Substitutions in a nanobody directed at a GTP pyrophosphokinase family protein

The target was a bacterial protein of the GTP pyrophosphokinase family. Its site combined helical surfaces with neighbouring strands.

Target sequence: MENTMKNYEDVDSWKTIMFLYNSALKEVGTKLEILNDEFQHVHKYNPIEHIKTRIKTPESIVKKLRRYGYEISIENMVKYINDIAGVRLICSFTSDIYRLAEMIGNQSDLKVLSIKDYIKNPKESGYKSYHMLVSVPIFLSDSVVDTKVEIQIRTIAMDFWASLEHKIYYKFEGDAPDYISRDLRECAEMVSTLDEKMLSLNEAIQECLEKQEELNMSTKTKESNRQDQRVLQGLD

Starting nanobody: QVQLVESGGGLVQPGRSLRLSCAASGYTGNFILSAWYRQAPGKQRELVASILIFGSTNYADSVKGRFTISRDNGKNTVYLQMNSLKPEDTAVYYCNVNGESYWGQGTQVTVSS

The two are predicted to dock like this:
Amino acid sequence: MENTMKNYEDVDSWKTIMFLYNSALKEVGTKLEILNDEFQHVHKYNPIEHIKTRIKTPESIVKKLRRYGYEISIENMVKYINDIAGVRLICSFTSDIYRLAEMIGNQSDLKVLSIKDYIKNPKESGYKSYHMLVSVPIFLSDSVVDTKVEIQIRTIAMDFWASLEHKIYYKFEGDAPDYISRDLRECAEMVSTLDEKMLSLNEAIQECLEKQEELNMSTKTKESNRQDQRVLQGLD
Amino acid sequence: QVQLVESGGGLVQPGRSLRLSCAASGYTGNFILSAWYRQAPGKQRELVASILIFGSTNYADSVKGRFTISRDNGKNTVYLQMNSLKPEDTAVYYCNVNGESYWGQGTQVTVSS
């Protein structure tokens, strides 16, 4: 009996670990959805476009461990794979990335474990993103377990590039011609220029709206004064 | 802010025992993975022992049968019981939780006759 039993500890351990990561993903996802709701209800501007959550599949975890050269084990999974529970936070402008990162970092129940600013220090491929690794407490029925979640904060354009780069190399075997990598890096620079220009245009429009608001308030004051004069004079 | 504080090191004669403790602060709960590493002068940091939240343990070959990793969920503390110490065990010992990049100052263990 003992010699024919499967390793139920390993199976139950895997299920428990994935449950914990999925629970952590729910916690962070809900926290971000609450921030999104606050921006919609309380603020005139919502920097959040999309919140995408993902739990890495066992197949993807194994692939990543093998690519890194590690033996397949739960210990190595927990130690070396930081994106088992992943949140992709897509926002409008580059400045919004740092604003959102600050808000996330100020959440008292999230512990920021590391930050990788690939916007300031892009990967060699041209990849740009802002990565926050956080620890979140998972309050269970009679215990609390701190679990890691990776939050990737990007503009729409950064996500466009990253998603298409992934599709371009999907199933590719062998070495790609150098010009493909070079042209992808050129596209990454175009994305950065576009983000900078779009931010500048938004800032210019905000200045125009402030001037328009000043003119509207001046116009309302003049209309109110004319209305008051008509009432005082009794004109019909 | 998170912190790991190792304690329990010292100078001992070969064959003696030490018990190391690691206190984790700035964390709210238990850890999925807890581990002890050690680093001798001029060498890379190496894994000594690890324990998963459900109790499974793993040990470096050089310490199997002599060292025991354990933890106290109520105190959020990780222990390393080190028996039958050898001069080769001389190193600074560090704990680590969840494979995170945070490291404490460590605790020096010196085994010398």
């Amino acid at each position: 009996m003992e010699n024919t039993m499967k390793n139920y500890e390993d199976v139950d351990s895997w299920k428990t670990i994935m449950f914990l990561y999925n629970s952590a993903l729910k916690e962070v996802g809900t926290k971000l959805e609450i921030l999104n709701d606050e921006f919609q209800h309380v603020h005139k501007y919502n920097p959040i476009e999309h919140i995408k959550t993902r739990i890495k599949t066992p197949e993807s975890i194994v692939k990543k461990l093998r690519r890194y050269g590690y033996e397949i084990s739960i210990e190595n999974m927990v130690k070396y794979i930081n994106d088992i529970a992943g949140v992709r936070l897509i926002c409008s402008f580059t400045s919004d990335i740092y604003r959102l990162a600050e808000m996330i970092g100020n959440q008292s129940d999230l512990k920021v474990l590391s930050i990788k600013d690939y916007i300031k220090n892009p990967k060699e491929s041209g990849y740009k993103s802002y990565h926050m690794l956080v620890s979140v407490p998972i309050f269970l029925s009679d215990s609390v377990v701190d679990t890691k979640v990776e939050i990737q904060i990007r503009t729409i354009a950064m996500d466009f590039w990253a998603s298409l780069e992934h599709k371009i190399y999907y199933k590719f075997e062998g070495d790609a011609p150098d010009y493909i990598s070079r042209d992808l890096r050129e596209c990454a620079e175009m994305v950065s220029t576009l983000d900078e220009k779009m931010l500048s245009l938004n800032e210019a429009i905000q200045e125009c709206l402030e001037k328009q608001e000043e003119l509207n308030m001046s116009t309302k004051t003049k209309e109110s004064n004319r209305q008051d004069q008509r009432v005082l004079q009794g004109l019909d | 802010q998170v912190q790991l504080v190792e304690s329990g090191g010292g100078l001992v004669q070969p064959g003696r025992s030490l018990r190391l403790s690691c206190a984790a602060s700035g964390y709210t709960g238990n850890f999925i993975l807890s581990a002890w590493y050690r680093q001798a002068p001029g060498k890379q940091r190496e894994l000594v022992a690890s324990i998963l939240i459900f109790g499974s343990t793993n040990y470096a070959d050089s310490v199997k049968g002599r060292f025991t990793i354990s933890r106290d969920n109520g105190k959020n503390t990780v222990y390393l019981q080190m028996n039958s110490l050898k001069p080769e065990d001389t190193a600074v010992y560090y704990c680590n939780v969840n494979g995170e990049s945070y490291w404490g100052q460590g605790t020096q263990v010196t085994v010398s006759s």

All structures and effects on binding described here were computational predictions, and none was measured. Residues were numbered sequentially along each chain, without an antibody numbering scheme.

Initially, the binder's CDR1 paired its backbone with the target strand at Val144 and Asp146, and placed Ile32 and Leu33 against the helices. CDR2 lay mostly over the helices, while CDR3 reached target Leu113, Asp146 and Lys148. Each candidate was made from the best design so far, termed the baseline, and compared with it.

Where N98D was made in CDR3, predicted affinity was essentially preserved. Binder Asn98 had hydrogen-bonded to the backbone of target Asp146. Aspartate, which lacks the amide donor, gave up that bond but rested against target Val78 and kept the backbone bond to Lys148. The exchange appeared roughly even, and the baseline stood.

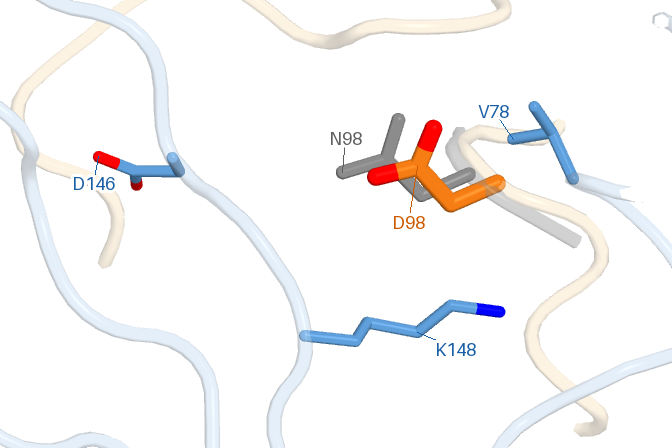
N98D with target Val78, Asp146 and Lys148, showing the old side chain in gray, the new one in orange and target residues in blue. Dashes in these pictures mark polar contacts in a single prediction; the text follows the consensus of the predictions, so the two can differ.

Provided G26V was present in CDR1, the binder's hold was expected to stay about the same. Binder Gly26 had only grazed target Lys111, and valine found no lasting contact, suggesting a peripheral position. The substitution was not retained.

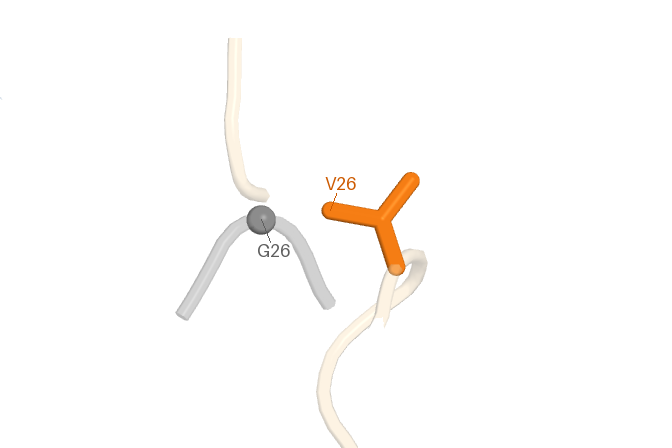
G26V, with the old binder laid onto the new pose and no target residue near enough to draw.

With I53S applied in CDR2, predicted binding was reduced. Binder Ile53 had packed against target Val145, whereas serine merely brushed Leu20. A small polar group probably could not replace that hydrophobic contact, and isoleucine was kept.

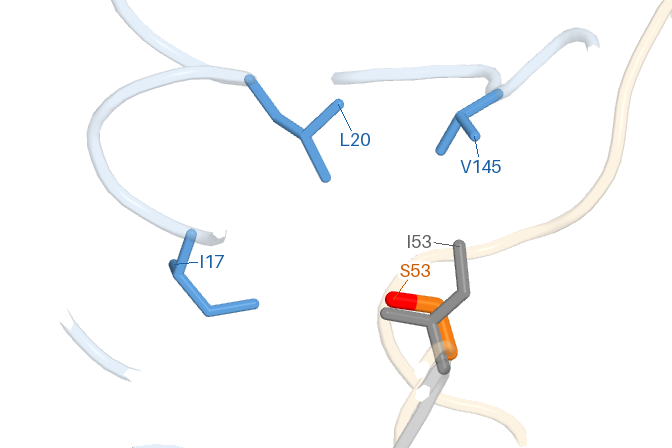
I53S with target Ile17, Leu20 and Val145.

Once G29A+N30L was introduced in CDR1, the modelled interaction strengthened, and this candidate became the baseline. Binder Ala29 traded glycine's backbone hydrogen bond to target Asp146 for packing against Val144, while binder Leu30 preserved the backbone pairing with both. Nearby, binder Tyr27 gained a hydrogen bond to target Asp146, and binder Phe31 settled against the same residue. These gains apparently outweighed the loss of binder Thr28's contacts and the approach of binder Glu100 to the like-charged aspartate. Neither substitution could be credited alone.

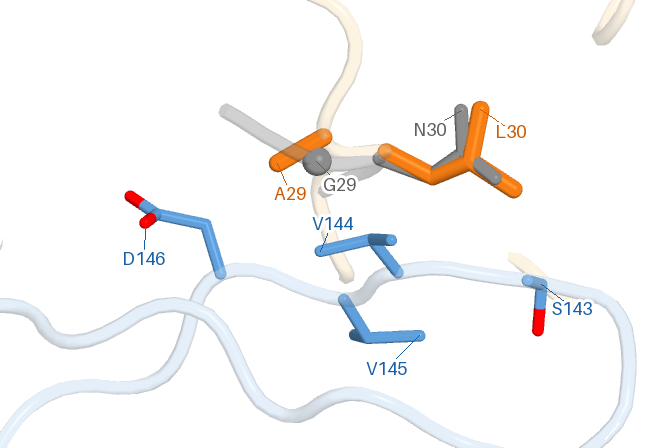
G29A+N30L with target Ser143, Val144, Val145 and Asp146.

As the S34G+S101T variant, the binder was predicted to bind more loosely. Binder position 34 in CDR1 had no stable target contact in either form, and position 101 in CDR3 lost only a marginal one with target Leu113. Several contacts shifted elsewhere, including the loss of binder Phe31's packing against target Asp146. Glycine may have loosened the support for CDR1, but direct contacts did not explain the result. Both serines stayed.

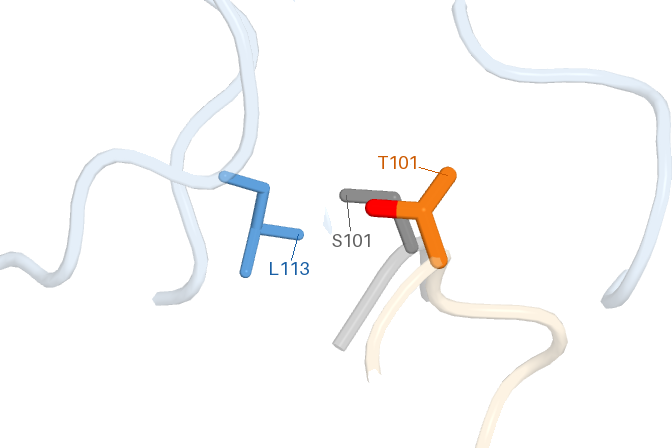
S101T with target Leu113.

Following F54T in CDR2, computed binding was enhanced. Binder Phe54 had leaned on target Ile17, whereas threonine hydrogen-bonded to Ser13 and packed against Ser13 and Thr16. Binder Ile32 and Leu52 now reached target Ile17, and the former also met target Tyr21. The smaller, hydroxyl-bearing side chain seemed to suit this polar patch of helix while letting its hydrophobic neighbours settle in. It was carried forward.

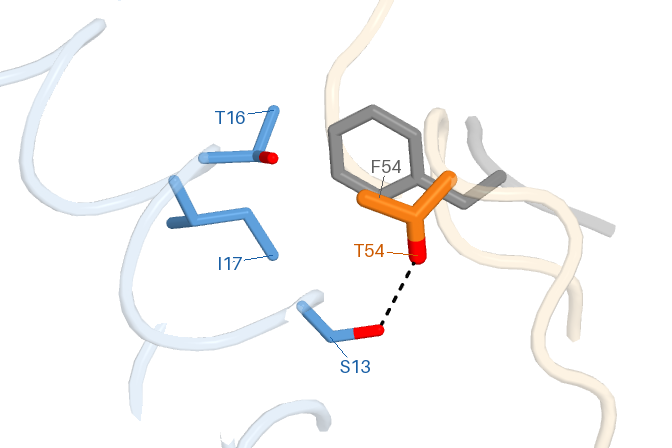
F54T with target Ser13, Thr16 and Ile17.

Where L33Y was made in CDR1, predicted affinity fell. Binder Leu33 had lain against target Glu75 and Val78, and tyrosine kept the first but exchanged Val78 for Lys79. Hydrogen bonds gained elsewhere did not compensate, suggesting that a compact aliphatic group fitted this helix better. Leucine remained.

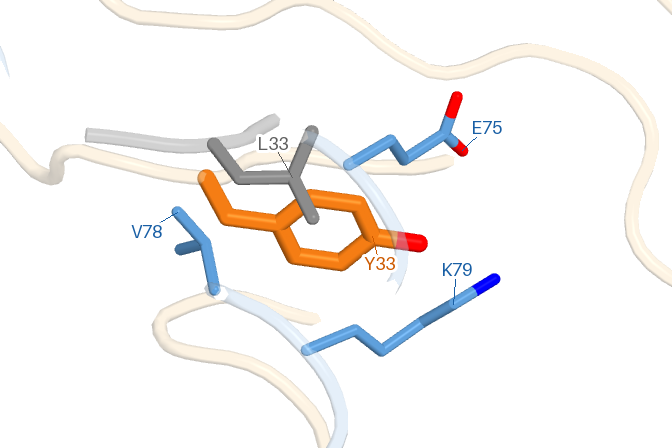
L33Y with target Glu75, Val78 and Lys79.

Provided E100L was present in CDR3, the modelled hold on the target changed little. Leucine gave up binder Glu100's salt bridge with target Lys111 but still packed against Leu113, and binder Tyr27 came to rest on the lysine. The salt bridge was apparently dispensable or compensated. The baseline was unchanged.

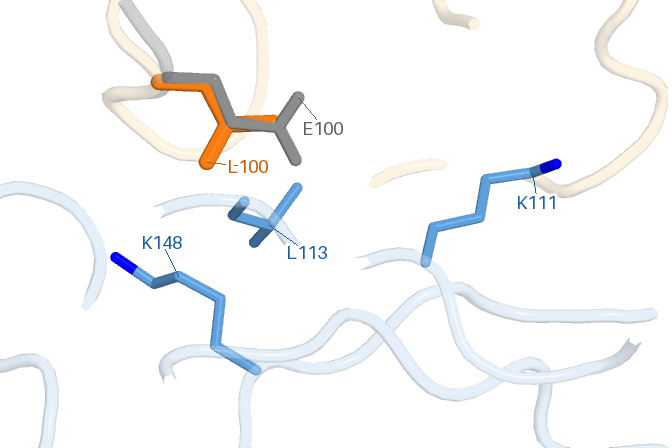
E100L with target Lys111, Leu113 and Lys148.

With A29N applied in CDR1, binding was predicted to improve. Binder Asn29 retained alanine's packing against target Val144 and Asp146 and added a hydrogen bond to Asp146. An amide is a good donor for a carboxylate, and since no other contact changed, that bond was the likely source of the gain. This candidate became the baseline.

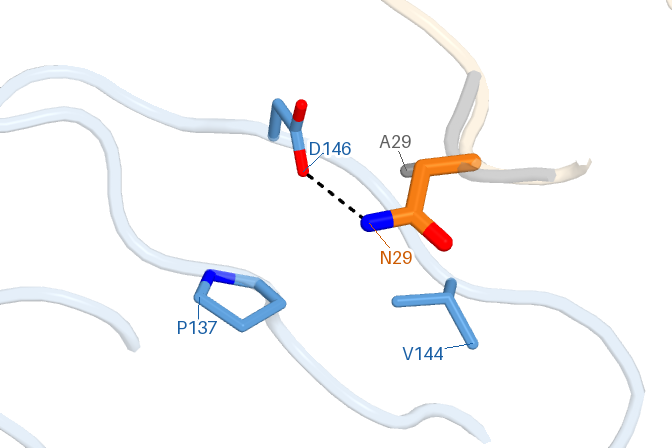
A29N with target Pro137, Val144 and Asp146.

Once G99K was introduced in CDR3, the predicted interaction weakened sharply. Binder Gly99 had just reached target Lys79, and the lysine variant could not be placed reliably on the target. Crowding, repulsion between the lysines or loss of a backbone shape available to glycine were all plausible, but no contacts could distinguish them. Glycine was kept.

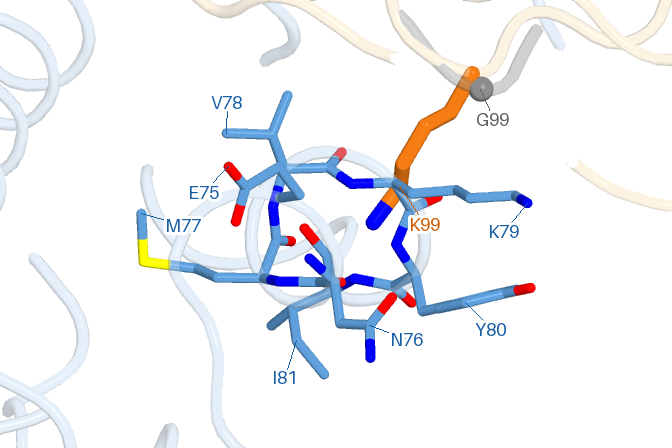
G99K laid onto the earlier design's pose, with target residues Glu75 through Ile81.

As the S50R+S56R variant, the binder was expected to bind less tightly. Both CDR2 serines had been at the margin of contact. Binder Arg50 packed against target Glu75 without forming a salt bridge, and binder Arg56 only skimmed target Ser13. Binder Leu33 and Leu52 lost their respective contacts with target Lys79 and Glu75. Added bulk may have disturbed these neighbours, although neither arginine was tested alone. The pair was discarded.

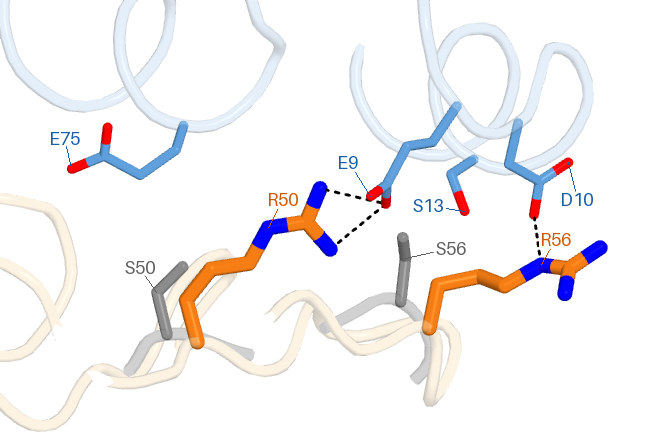
S50R+S56R with target Glu9, Asp10, Ser13 and Glu75.

Following E100D, computed binding was essentially unaltered. The shorter acid lost the salt bridge to target Lys111 and scarcely reached Leu113, while binder Tyr27 ceased to pack against target Asp146. Together with E100L, this suggested that binder position 100 contributed little. Glutamate stayed in the baseline.

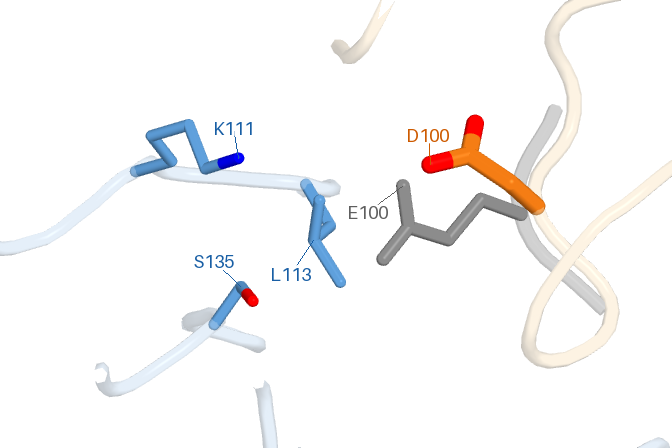
E100D with target Lys111, Leu113 and Ser135.

Where L52H was made in CDR2, predicted affinity dropped steeply. Binder Leu52 had nestled against target Ile17, Ile74 and Glu75. Histidine kept Ile74 and hydrogen-bonded to Glu75 but lost Ile17, while binder Ile32 and Leu33 parted from target Val78 and Lys79, respectively. Although binder Ser50 and Ser56 also gained hydrogen bonds, polar contacts apparently could not replace the hydrophobic packing. Leucine was retained.

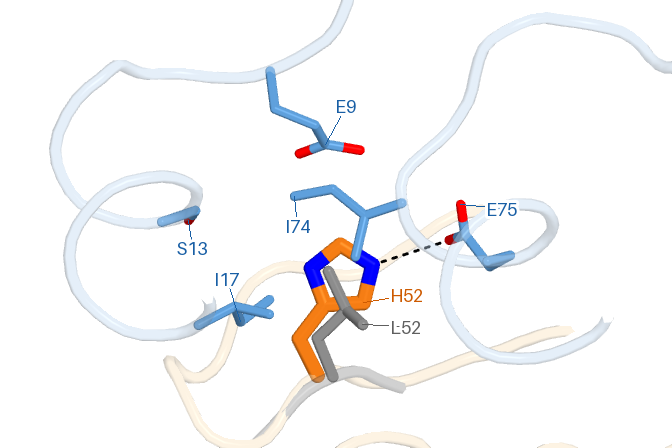
L52H with target Glu9, Ser13, Ile17, Ile74 and Glu75.

Provided N29R was present, the binder's hold was predicted to loosen. Arginine replaced asparagine's hydrogen bond to target Asp146 with a salt bridge and extended its packing to Pro137. These seemingly favourable contacts did not explain the decline, though ordering and desolvating a long charged side chain may have been costly. Asparagine remained.

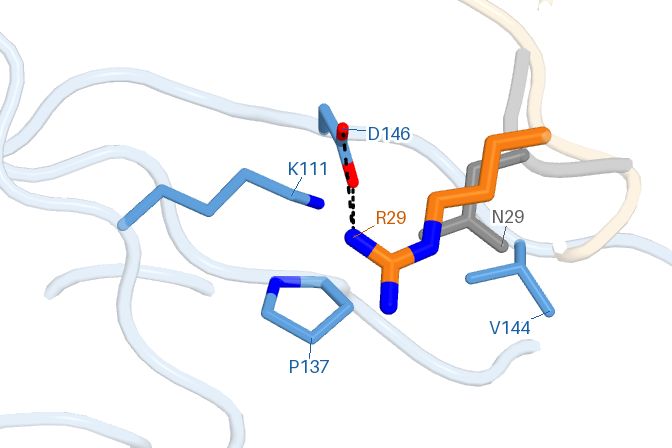
N29R with target Lys111, Pro137, Val144 and Asp146.

With I32K+E100Y applied, modelled binding was greatly reduced, and no dependable arrangement of the complex emerged. Binder Ile32 had sat among target Ile17, Leu20, Tyr21, Val78 and Thr147, a largely nonpolar pocket where a charge would be costly to bury. Since binder position 100, beside target Lys111 and Leu113, had tolerated other substitutions, I32K was the likelier cause, but it was not isolated. Neither substitution was kept.

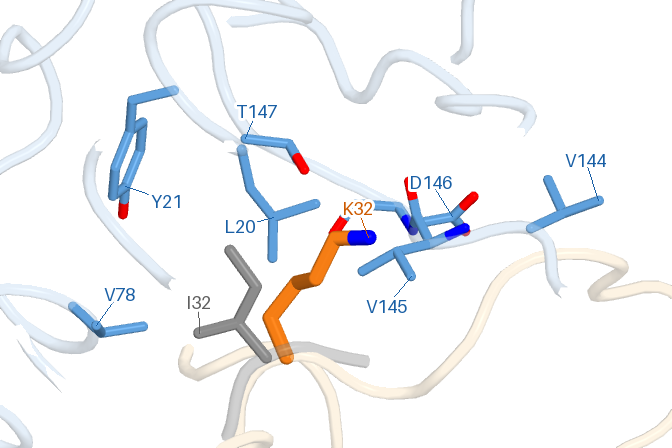
I32K laid onto the earlier design's pose, with target Leu20, Tyr21, Val78 and Val144 through Thr147.

Once L30H was introduced in CDR1, the predicted interaction persisted much as before. Histidine made the same backbone hydrogen bonds to target Val144 and Asp146 as leucine and the original asparagine, suggesting that this position acted mainly through its main chain. Binder Ile53 gained contact with target Leu20, and binder Leu33 lost contact with target Lys79. The baseline stood.

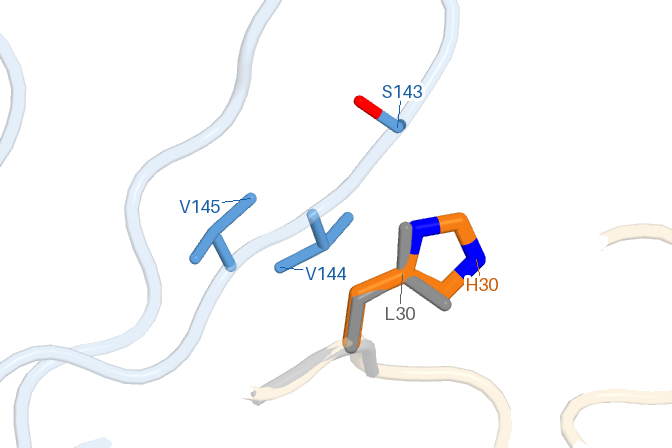
L30H with target Ser143, Val144 and Val145.

The best design overall carried G29N+N30L+F54T relative to the start. It was predicted to bind far better than the starting nanobody, with a confidently modelled interface.

Final sequence: QVQLVESGGGLVQPGRSLRLSCAASGYTNLFILSAWYRQAPGKQRELVASILITGSTNYADSVKGRFTISRDNGKNTVYLQMNSLKPEDTAVYYCNVNGESYWGQGTQVTVSS

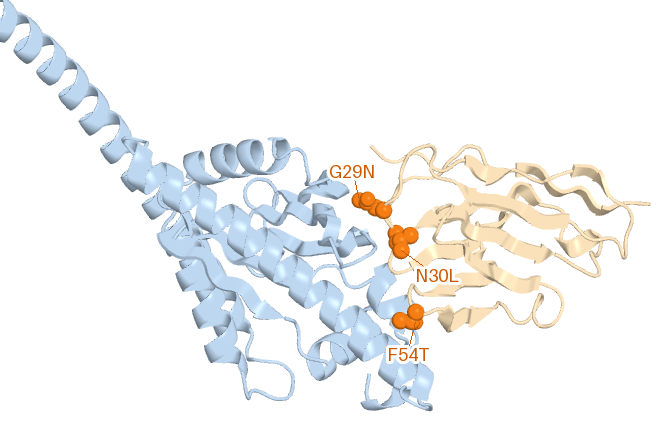
The final complex, with the target in pale blue, the binder in pale orange and the side chains of G29N+N30L+F54T as orange spheres.

Taken together, the predictions favoured an aliphatic core on the binder, with Ile32 in the pocket between the target's helices and strand, Leu33 against target Val78, Leu52 against target Ile17 and Ile74, and Ile53 against target Val145. Around this core they favoured compact polar side chains, namely binder Thr54 facing target Ser13 and binder Asn29 facing target Asp146. Backbone pairing at binder position 30 and hydrogen bonds from binder Tyr27 and Asn98 completed the contact with the strand, while framework Tyr37 bonded to target Lys79.

Binder positions 26, 30, 98 and 100 tolerated the single substitutions tried, without predicted gain. The predictions disfavoured polar, charged or aromatic replacements in the core, lysine in place of binder Gly99, arginine at position 29, and the pairs S50R+S56R and S34G+S101T. Additional hydrogen bonds did not rescue predicted binding when they came at the expense of the core's hydrophobic fit.